The target is a bacterial glycerol dehydrogenase, possibly just one domain of the enzyme. Its binding site is a largely helical surface, rich in nonpolar side chains with some polar and charged ones among them.

Target sequence: MVTDALERIVEANTYLSGIGFESSGLAAAHAIHNGFTILEECHHLYHGEKVAFGTLAQLVLQNSPMEEIETVLNFCHTVGLPVTLAQMGVKEGIDEKIQAVAKATCAEGETIHNMPFPVSAQSVHAAILTADLLGQQWLAR

Starting minibinder, 64 residues: MTEDERAKRVIRKLLEDNDLPPDVREVLEEVLERPISPVLATMLGMFLQSGRGVPLPDDADFLF

Structure prediction before any mutation:
Amino acid sequence: MVTDALERIVEANTYLSGIGFESSGLAAAHAIHNGFTILEECHHLYHGEKVAFGTLAQLVLQNSPMEEIETVLNFCHTVGLPVTLAQMGVKEGIDEKIQAVAKATCAEGETIHNMPFPVSAQSVHAAILTADLLGQQWLAR
Amino acid sequence: MTEDERAKRVIRKLLEDNDLPPDVREVLEEVLERPISPVLATMLGMFLQSGRGVPLPDDADFLF
Repeated sequence: MVTDALERIVEANTYLSGIGFESSGLAAAHAIHNGFTILEECHHLYHGEKVAFGTLAQLVLQNSPMEEIETVLNFCHTVGLPVTLAQMGVKEGIDEKIQAVAKATCAEGETIHNMPFPVSAQSVHAAILTADLLGQQWLAR
Repeated sequence: MTEDERAKRVIRKLLEDNDLPPDVREVLEEVLERPISPVLATMLGMFLQSGRGVPLPDDADFLF
């Protein structure tokens, strides 16, 4: 029972981690994850929890169709991945903290600069706050 | 094998577990009904990596 579940977890991680990061071009989600590591209140989150929220922010940043954003929101919320800043542990001083996250996200050499369009700390800051608002609206529905 | 087919193979294996929470089971079944985007496949991977699944012994990890 436990051994069978372990084998399924290992197989899933191998397949999804390899194809998801490489094939989807999640350069901004990775950089956003790295940016969130500067916030003390996010230190207890698993890597996947920060990347999940970073991916929602990337979808906003790249102007993805709302249908795609809603599909990802629904999945993440249902399986317990964070869809809001509050769920990330960021509840106070949000504007200043997300400005700092956005600055770190756009640091020279970060993976976000591999996106096929120019990015700025201002656009990342706006995308994170927009993703948070969309998550809050999803929870309120 | 395409990314879609690999992701669906993983989901079908997860659905073999009768102890899944009902709402998680429902969303996994819904995901199977359509082509799975690379972004959604990544979110499935992040869920599995979060450690919210089966507890592992101290000396057993994904290198098993």

All structures and binding effects described here are predicted by computation, and none is measured in a laboratory. Each mutant changes the template, meaning the best binder so far, which is initially the starting design.

## Mutant 1: positions 10 and 45

Problem: Val10 in binder helix 1 rests against target Ala12, and Gly45 in helix 3 grazes target Asn13 and Leu16. What do Val10→Met and Gly45→Met do?

Solution: The pair is predicted to be deleterious. No reliable binding arrangement emerges, so contacts cannot explain the loss, though either methionine may be too bulky.

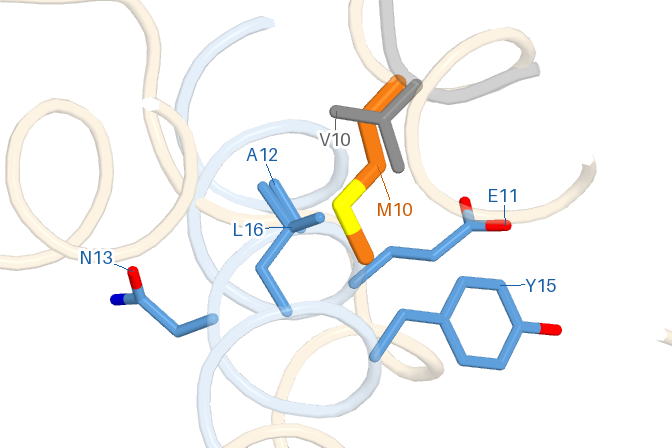
Val10→Met, overlaid on the template's pose, with the old side chain gray, the new one orange, and target residues including Ala12 and Leu16 blue. These views use one predicted model apiece and draw its polar contacts as dashes; the discussion ignores those that don't recur across predictions.

## Mutant 2: positions 24 and 40

Problem: Binder Val24 in helix 2 meets target Val79, while binder Leu40 in helix 3 meets target Phe75. How do Val24→Thr and Leu40→Asn fare?

Solution: The prediction is deleterious, and the binder's placement is uncertain. Both changes put polar groups opposite nonpolar ones, plausibly a poor match, but their effects cannot be separated.

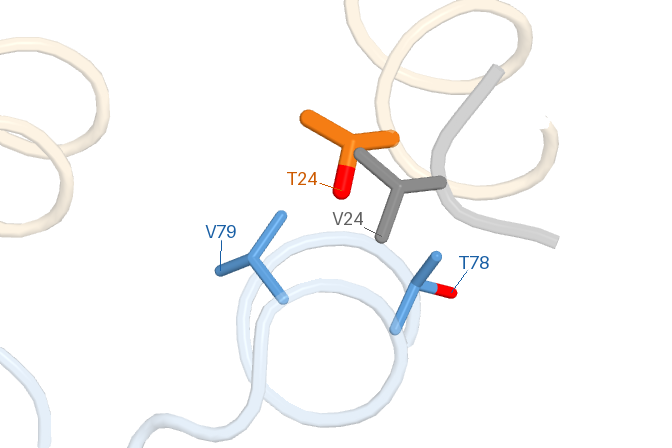
Val24→Thr beside target Thr78 and Val79.

## Mutant 3: position 10

Problem: What happens when Val10→Tyr alone replaces the binder valine lying against target Ala12?

Solution: Tyrosine is predicted to be deleterious, and no dependable pose results. Both larger residues tried here appear in losing mutants, which suggests limited room.

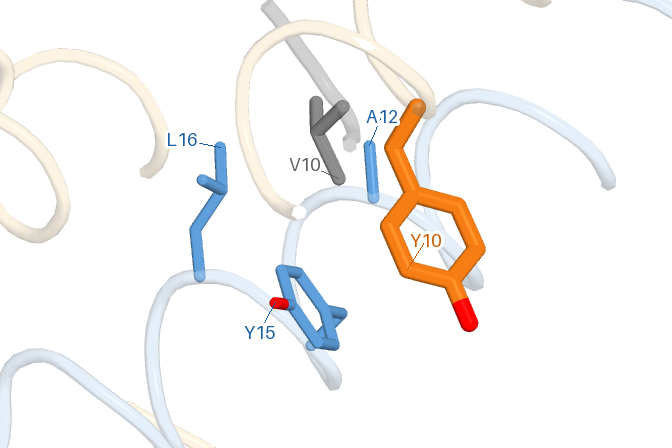
Val10→Tyr with target Ala12, Tyr15 and Leu16.

## Mutant 4: positions 40 and 56

Problem: Binder Leu40 touches target Phe75, whereas Leu56, in a binder loop, has no consistent partner on the target. What follows from Leu40→Met with Leu56→Ile?

Solution: Together they are predicted to be strongly beneficial, and both enter the template. Met40 reaches target Thr71 and Val72 as well as Phe75. The binder shifts, and its Arg52 gains a hydrogen bond to the backbone of target Gly80. Meanwhile binder Leu44 leaves target Phe75, and binder Gln49 loses its hydrogen bond to target Ser17. Flexible, nonpolar methionine may fit this patch better than branched leucine, although neither change is tested alone.

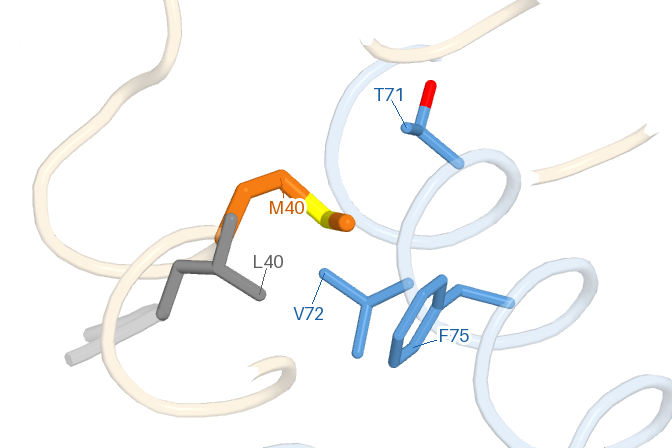
Leu40→Met with target Thr71, Val72 and Phe75.

## Mutant 5: positions 3 and 64

Problem: In this template, Glu3 of helix 1 has no steady contact with the target, and terminal Phe64 brushes target Ile9, Asn13 and Leu16. What is the effect of Glu3→Ile plus Phe64→Ile?

Solution: It is predicted to be neutral, so the template stays. In a shifted pose, Ile3 grazes target Ile19 and the Ile64 backbone hydrogen-bonds to target Ser17, apparently for no net gain.

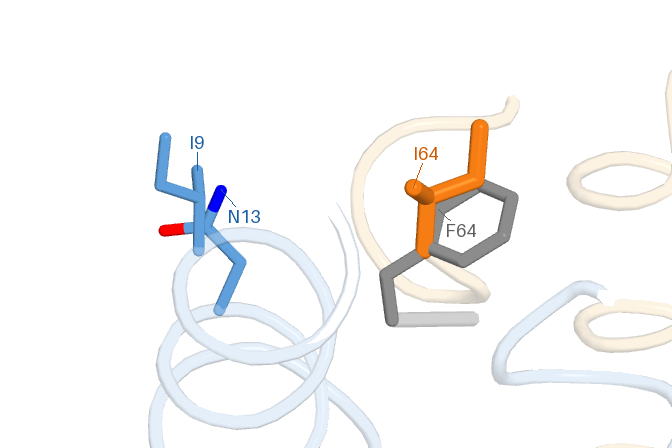
Phe64→Ile near target Ile9 and Asn13.

## Mutant 6: positions 31 and 60

Problem: Val31 in binder helix 2 just reaches target Phe75, and binder loop residue Ala60 makes no lasting target contact. How does the design respond to Val31→Phe and Ala60→Trp?

Solution: A strongly deleterious effect is predicted. There is no trustworthy pose to interpret, but either large ring could crowd the interface or disturb the binder's fold.

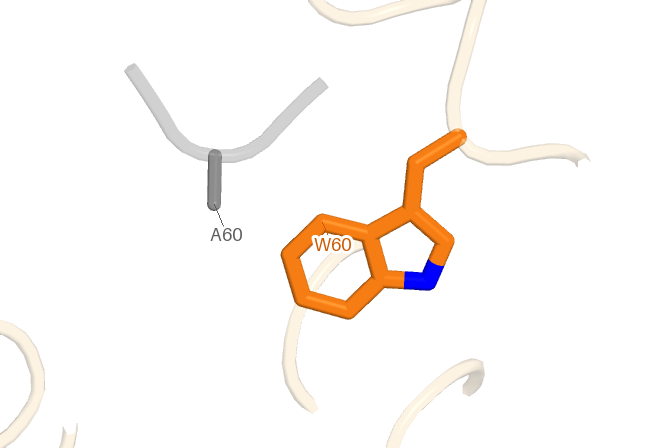
Ala60→Trp overlaid on the template's pose, with no target residue near enough to draw.

## Mutant 7: position 64

Problem: Binder Phe64 lightly touches target Ile9, Asn13 and Leu16. What does Phe64→Val do by itself?

Solution: This change is predicted to be deleterious. Val64 settles against target Phe21, but the binder moves and its Val39 loses target Leu59. The new contact at the tail may come at the expense of helix 3 packing.

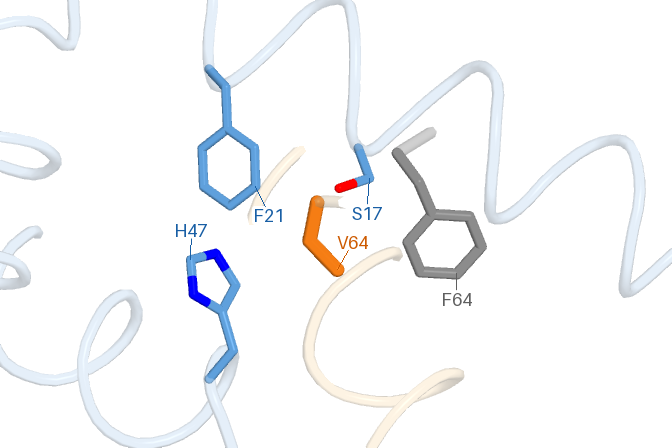
Phe64→Val with target Ser17, Phe21 and His47, the template overlaid on the mutant's pose.

## Mutant 8: positions 43 and 64

Problem: Met43 in binder helix 3 nestles among target Ala52, Thr55, Val72, Phe75 and Cys76, while binder Phe64 only skims the target. What comes of Met43→Tyr with Phe64→Ala?

Solution: The combination is predicted to be strongly deleterious, and the binder cannot be placed with confidence. A rigid ring bearing a hydroxyl probably suits this mostly nonpolar pocket poorly, though Ala64 may contribute.

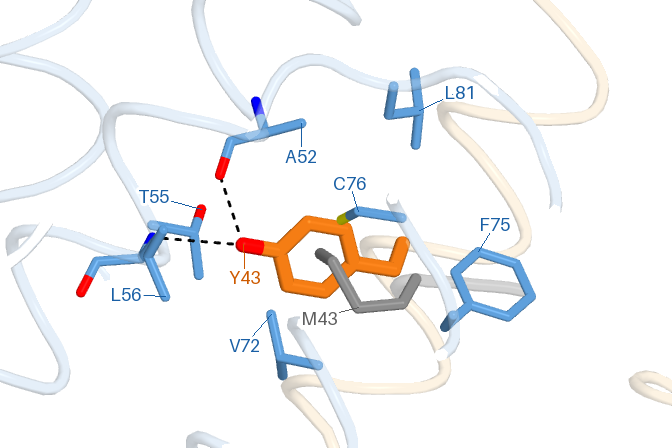
Met43→Tyr among target Ala52, Thr55, Val72, Phe75 and Cys76.

## Mutant 9: positions 39 and 50

Problem: Val39 in binder helix 3 leans on target Leu59, and binder loop residue Ser50 grazes target Tyr46 and Leu81. How do Val39→Tyr and Ser50→Glu perform?

Solution: They are predicted to be deleterious. With the binder repositioned, Tyr39 contacts target Leu26, Thr55, Leu59 and Glu68 and hydrogen-bonds to target Gln62. Glu50 lies against target Tyr46 but also near target Glu49, so repulsion between negative charges may outweigh the added packing.

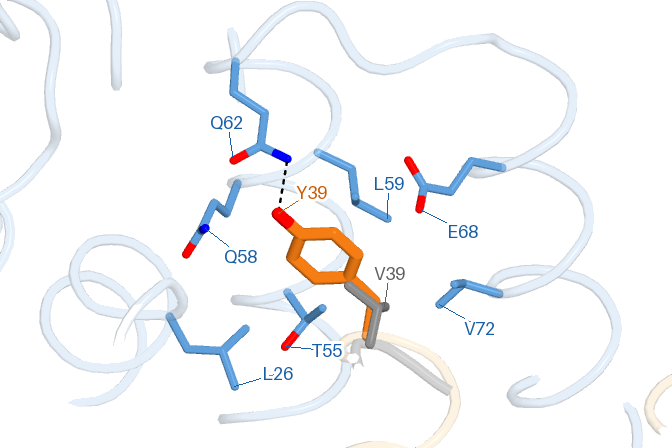
Val39→Tyr with target Leu26, Thr55, Leu59, Gln62 and Glu68.

## Mutant 10: position 49

Problem: Gln49 in binder helix 3 makes glancing contact with target His47 and Gly48. What should be expected of Gln49→His?

Solution: Histidine is predicted to be strongly deleterious. The pose changes, and His49 lies against target Asn13, forming a backbone hydrogen bond to it. Those contacts do not explain the loss, though the ring may steer the helix into a poorer position.

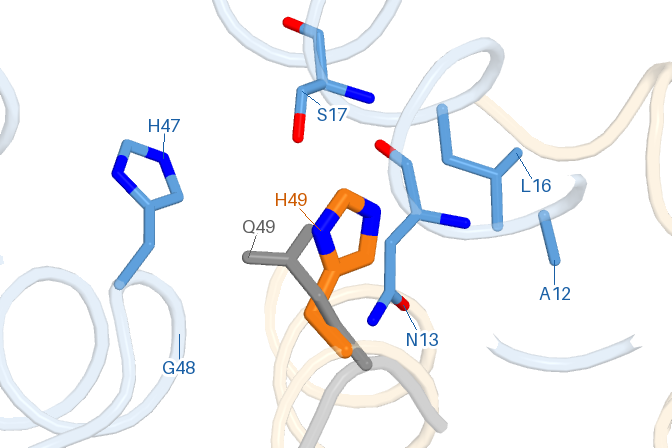
Gln49→His with target Asn13, His47 and Gly48, the template overlaid on the mutant's pose.

## Mutant 11: position 43

Problem: Binder Met43 occupies the pocket lined by target Ala52, Thr55, Val72, Phe75 and Cys76. What does Met43→Phe do alone?

Solution: The predicted effect is strongly deleterious, with no reliable pose. Phenylalanine lacks tyrosine's hydroxyl, so shape is the likelier shared difficulty: the pocket seems to accept a slender, flexible chain but not an aromatic ring.

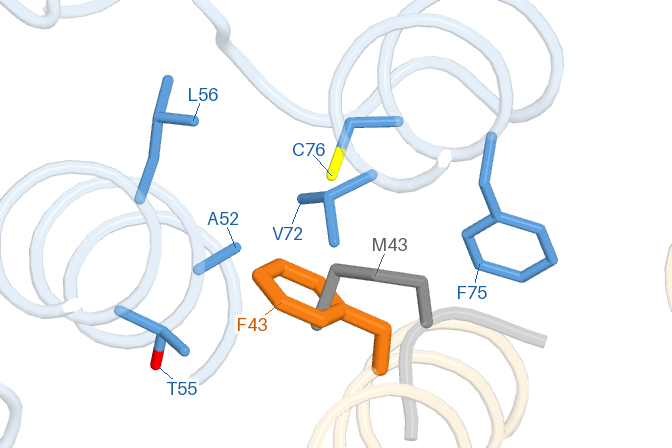
Met43→Phe among target Ala52, Thr55, Val72, Phe75 and Cys76.

## Mutant 12: position 46

Problem: Met46 in binder helix 3 presses against target Gly48 and Val51. How does Met46→Ala fare?

Solution: Alanine is predicted to be strongly beneficial and joins the template. It keeps both contacts and adds target Ala52. As the binder resettles, its Gln49 packs against target His47 and forms a backbone-to-backbone hydrogen bond with target Gly48. The small side chain probably lets the helix approach closely enough for the backbones to pair.

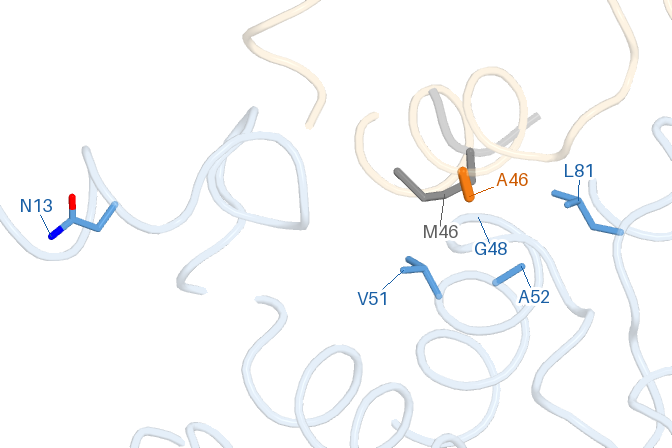
Met46→Ala facing target Gly48, Val51 and Ala52.

## Mutant 13: positions 42 and 47

Problem: On binder helix 3, Thr42 meets target Leu26, and Phe47 spans target Phe75 and Val79. What results from Thr42→Ala and Phe47→Leu?

Solution: This mutant is predicted to be deleterious. Ala42 only brushes target Leu26 and Thr55, while Leu47 keeps target Val79 but loses Phe75. Thinner packing at either position could be responsible.

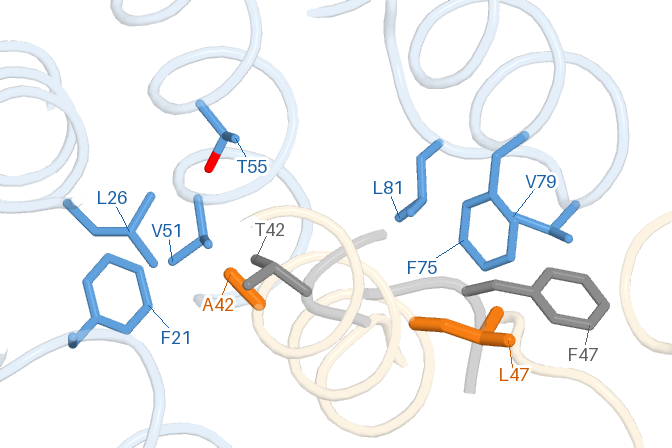
Thr42→Ala and Phe47→Leu with target Leu26, Thr55, Phe75 and Val79.

## Mutant 14: positions 3 and 62

Problem: Binder Glu3 now rests on target Phe21, close to the like-charged target Glu22. Binder loop residue Phe62 also packs against Phe21, and their backbones share a hydrogen bond. What do Glu3→Val and Phe62→Ile do?

Solution: Jointly they are predicted to be strongly deleterious. Neither new residue holds a steady target contact, and binder Gln49 loses target His47. Releasing target Phe21 likely costs more than removing the charge repulsion gains.

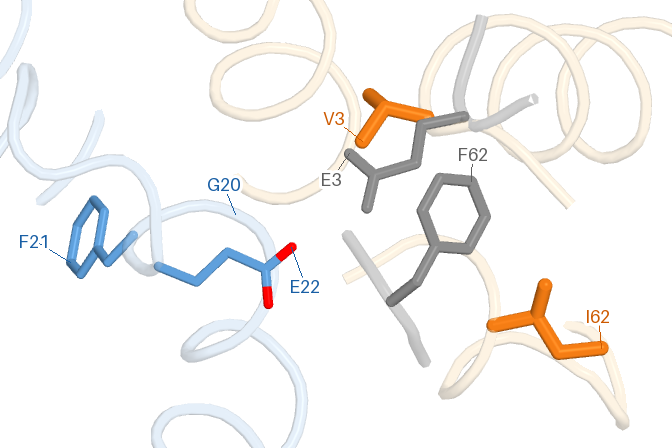
Glu3→Val and Phe62→Ile near target Gly20, Phe21 and Glu22.

## Mutant 15: positions 41 and 52

Problem: Ala41 in binder helix 3 touches target Phe21. Binder loop residue Arg52 forms a salt bridge with target Glu49 and lies against target Gly80, hydrogen-bonding to its backbone. What is the effect of Ala41→Gln with Arg52→Tyr?

Solution: The pair is predicted to be beneficial, and both changes are carried forward. In the altered pose, Gln41 has no consistent target contact and Tyr52 merely grazes target Val79. These contacts do not account for the gain, and neither change can be credited alone.

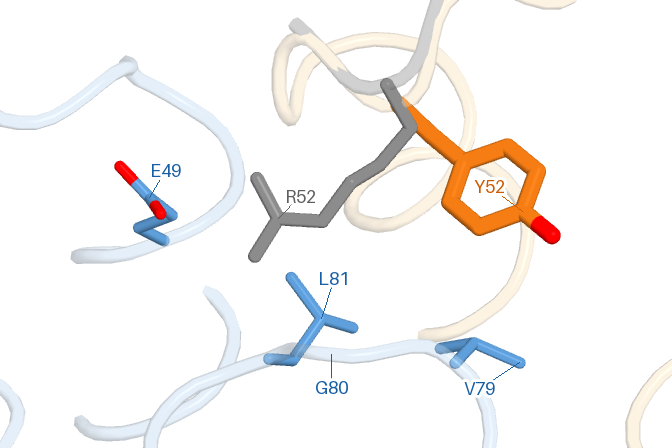
Arg52→Tyr with target Glu49, Val79, Gly80 and Leu81.

## Mutant 16: positions 34 and 47

Problem: Binder loop residue Arg34 has no regular target partner, while binder Phe47 contacts target Phe75 and Val79. How do Arg34→Ser and Phe47→Leu fare?

Solution: The prediction is strongly deleterious, and the template stands. Ser34 gains no steady contact, and Leu47 retains only target Val79. Both mutants containing Leu47 lose its contact with target Phe75 and fare worse, suggesting that the aromatic ring matters, though each carries a second change.

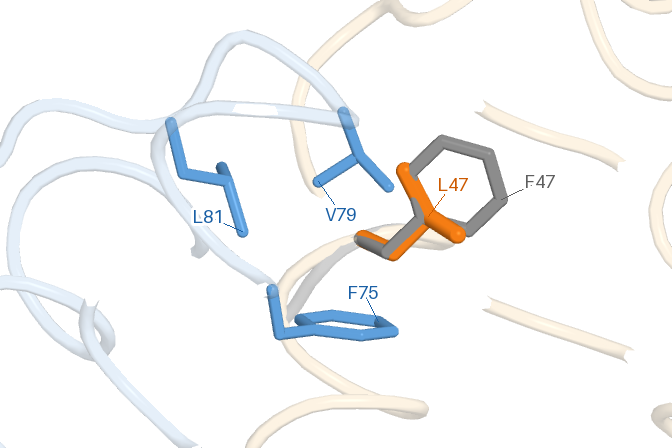
Phe47→Leu with target Phe75, Val79 and Leu81, the template overlaid on the mutant's pose.

## What the target wants

The best design is mutant 15, predicted to be far better than the start, with a confidently modelled interface. It carries Leu40→Met, Ala41→Gln, Met46→Ala, Arg52→Tyr and Leu56→Ile.

Final sequence: MTEDERAKRVIRKLLEDNDLPPDVREVLEEVLERPISPVMQTMLGAFLQSGYGVPIPDDADFLF

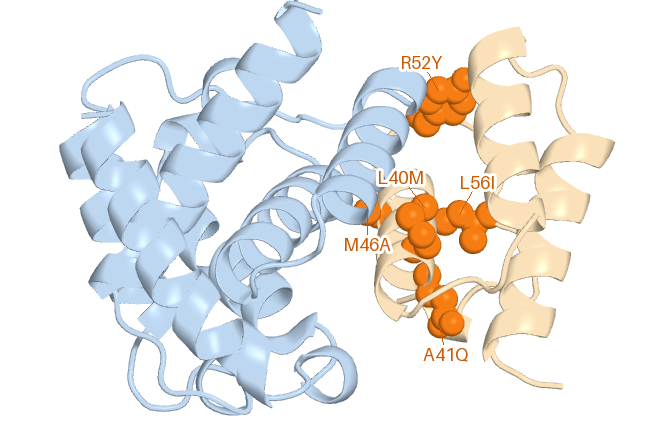
The final complex, with the target pale blue, the binder pale orange and side chains that differ from the start as orange spheres.

The predictions favor a nonpolar face centered on binder helix 3. Flexible Met43 fills the pocket between target Ala52, Thr55, Val72 and Phe75, while small Ala46 fits against target Gly48, Val51 and Ala52. Binder Gln49 adds a backbone hydrogen bond to target Gly48. Paired changes suggest a preference for methionine at binder position 40 and phenylalanine at 47, both against target Phe75. Binder Val39 and Thr42 cover target Leu59 and Leu26, respectively. From helix 2, binder Asp23 and nonpolar Val24, Val27, Leu28 and Val31 cover the patch formed by target Phe75, Thr78 and Val79.

In the binder, single changes argue against an aromatic ring at 43, methionine's bulk at 46, histidine at 49, tyrosine at 10 and valine at 64. Less certainly, the predictions disfavor polar residues at 24 and 40, large rings at 31 and 60, a negative charge near target Glu49, and replacing binder Glu3 and Phe62 together.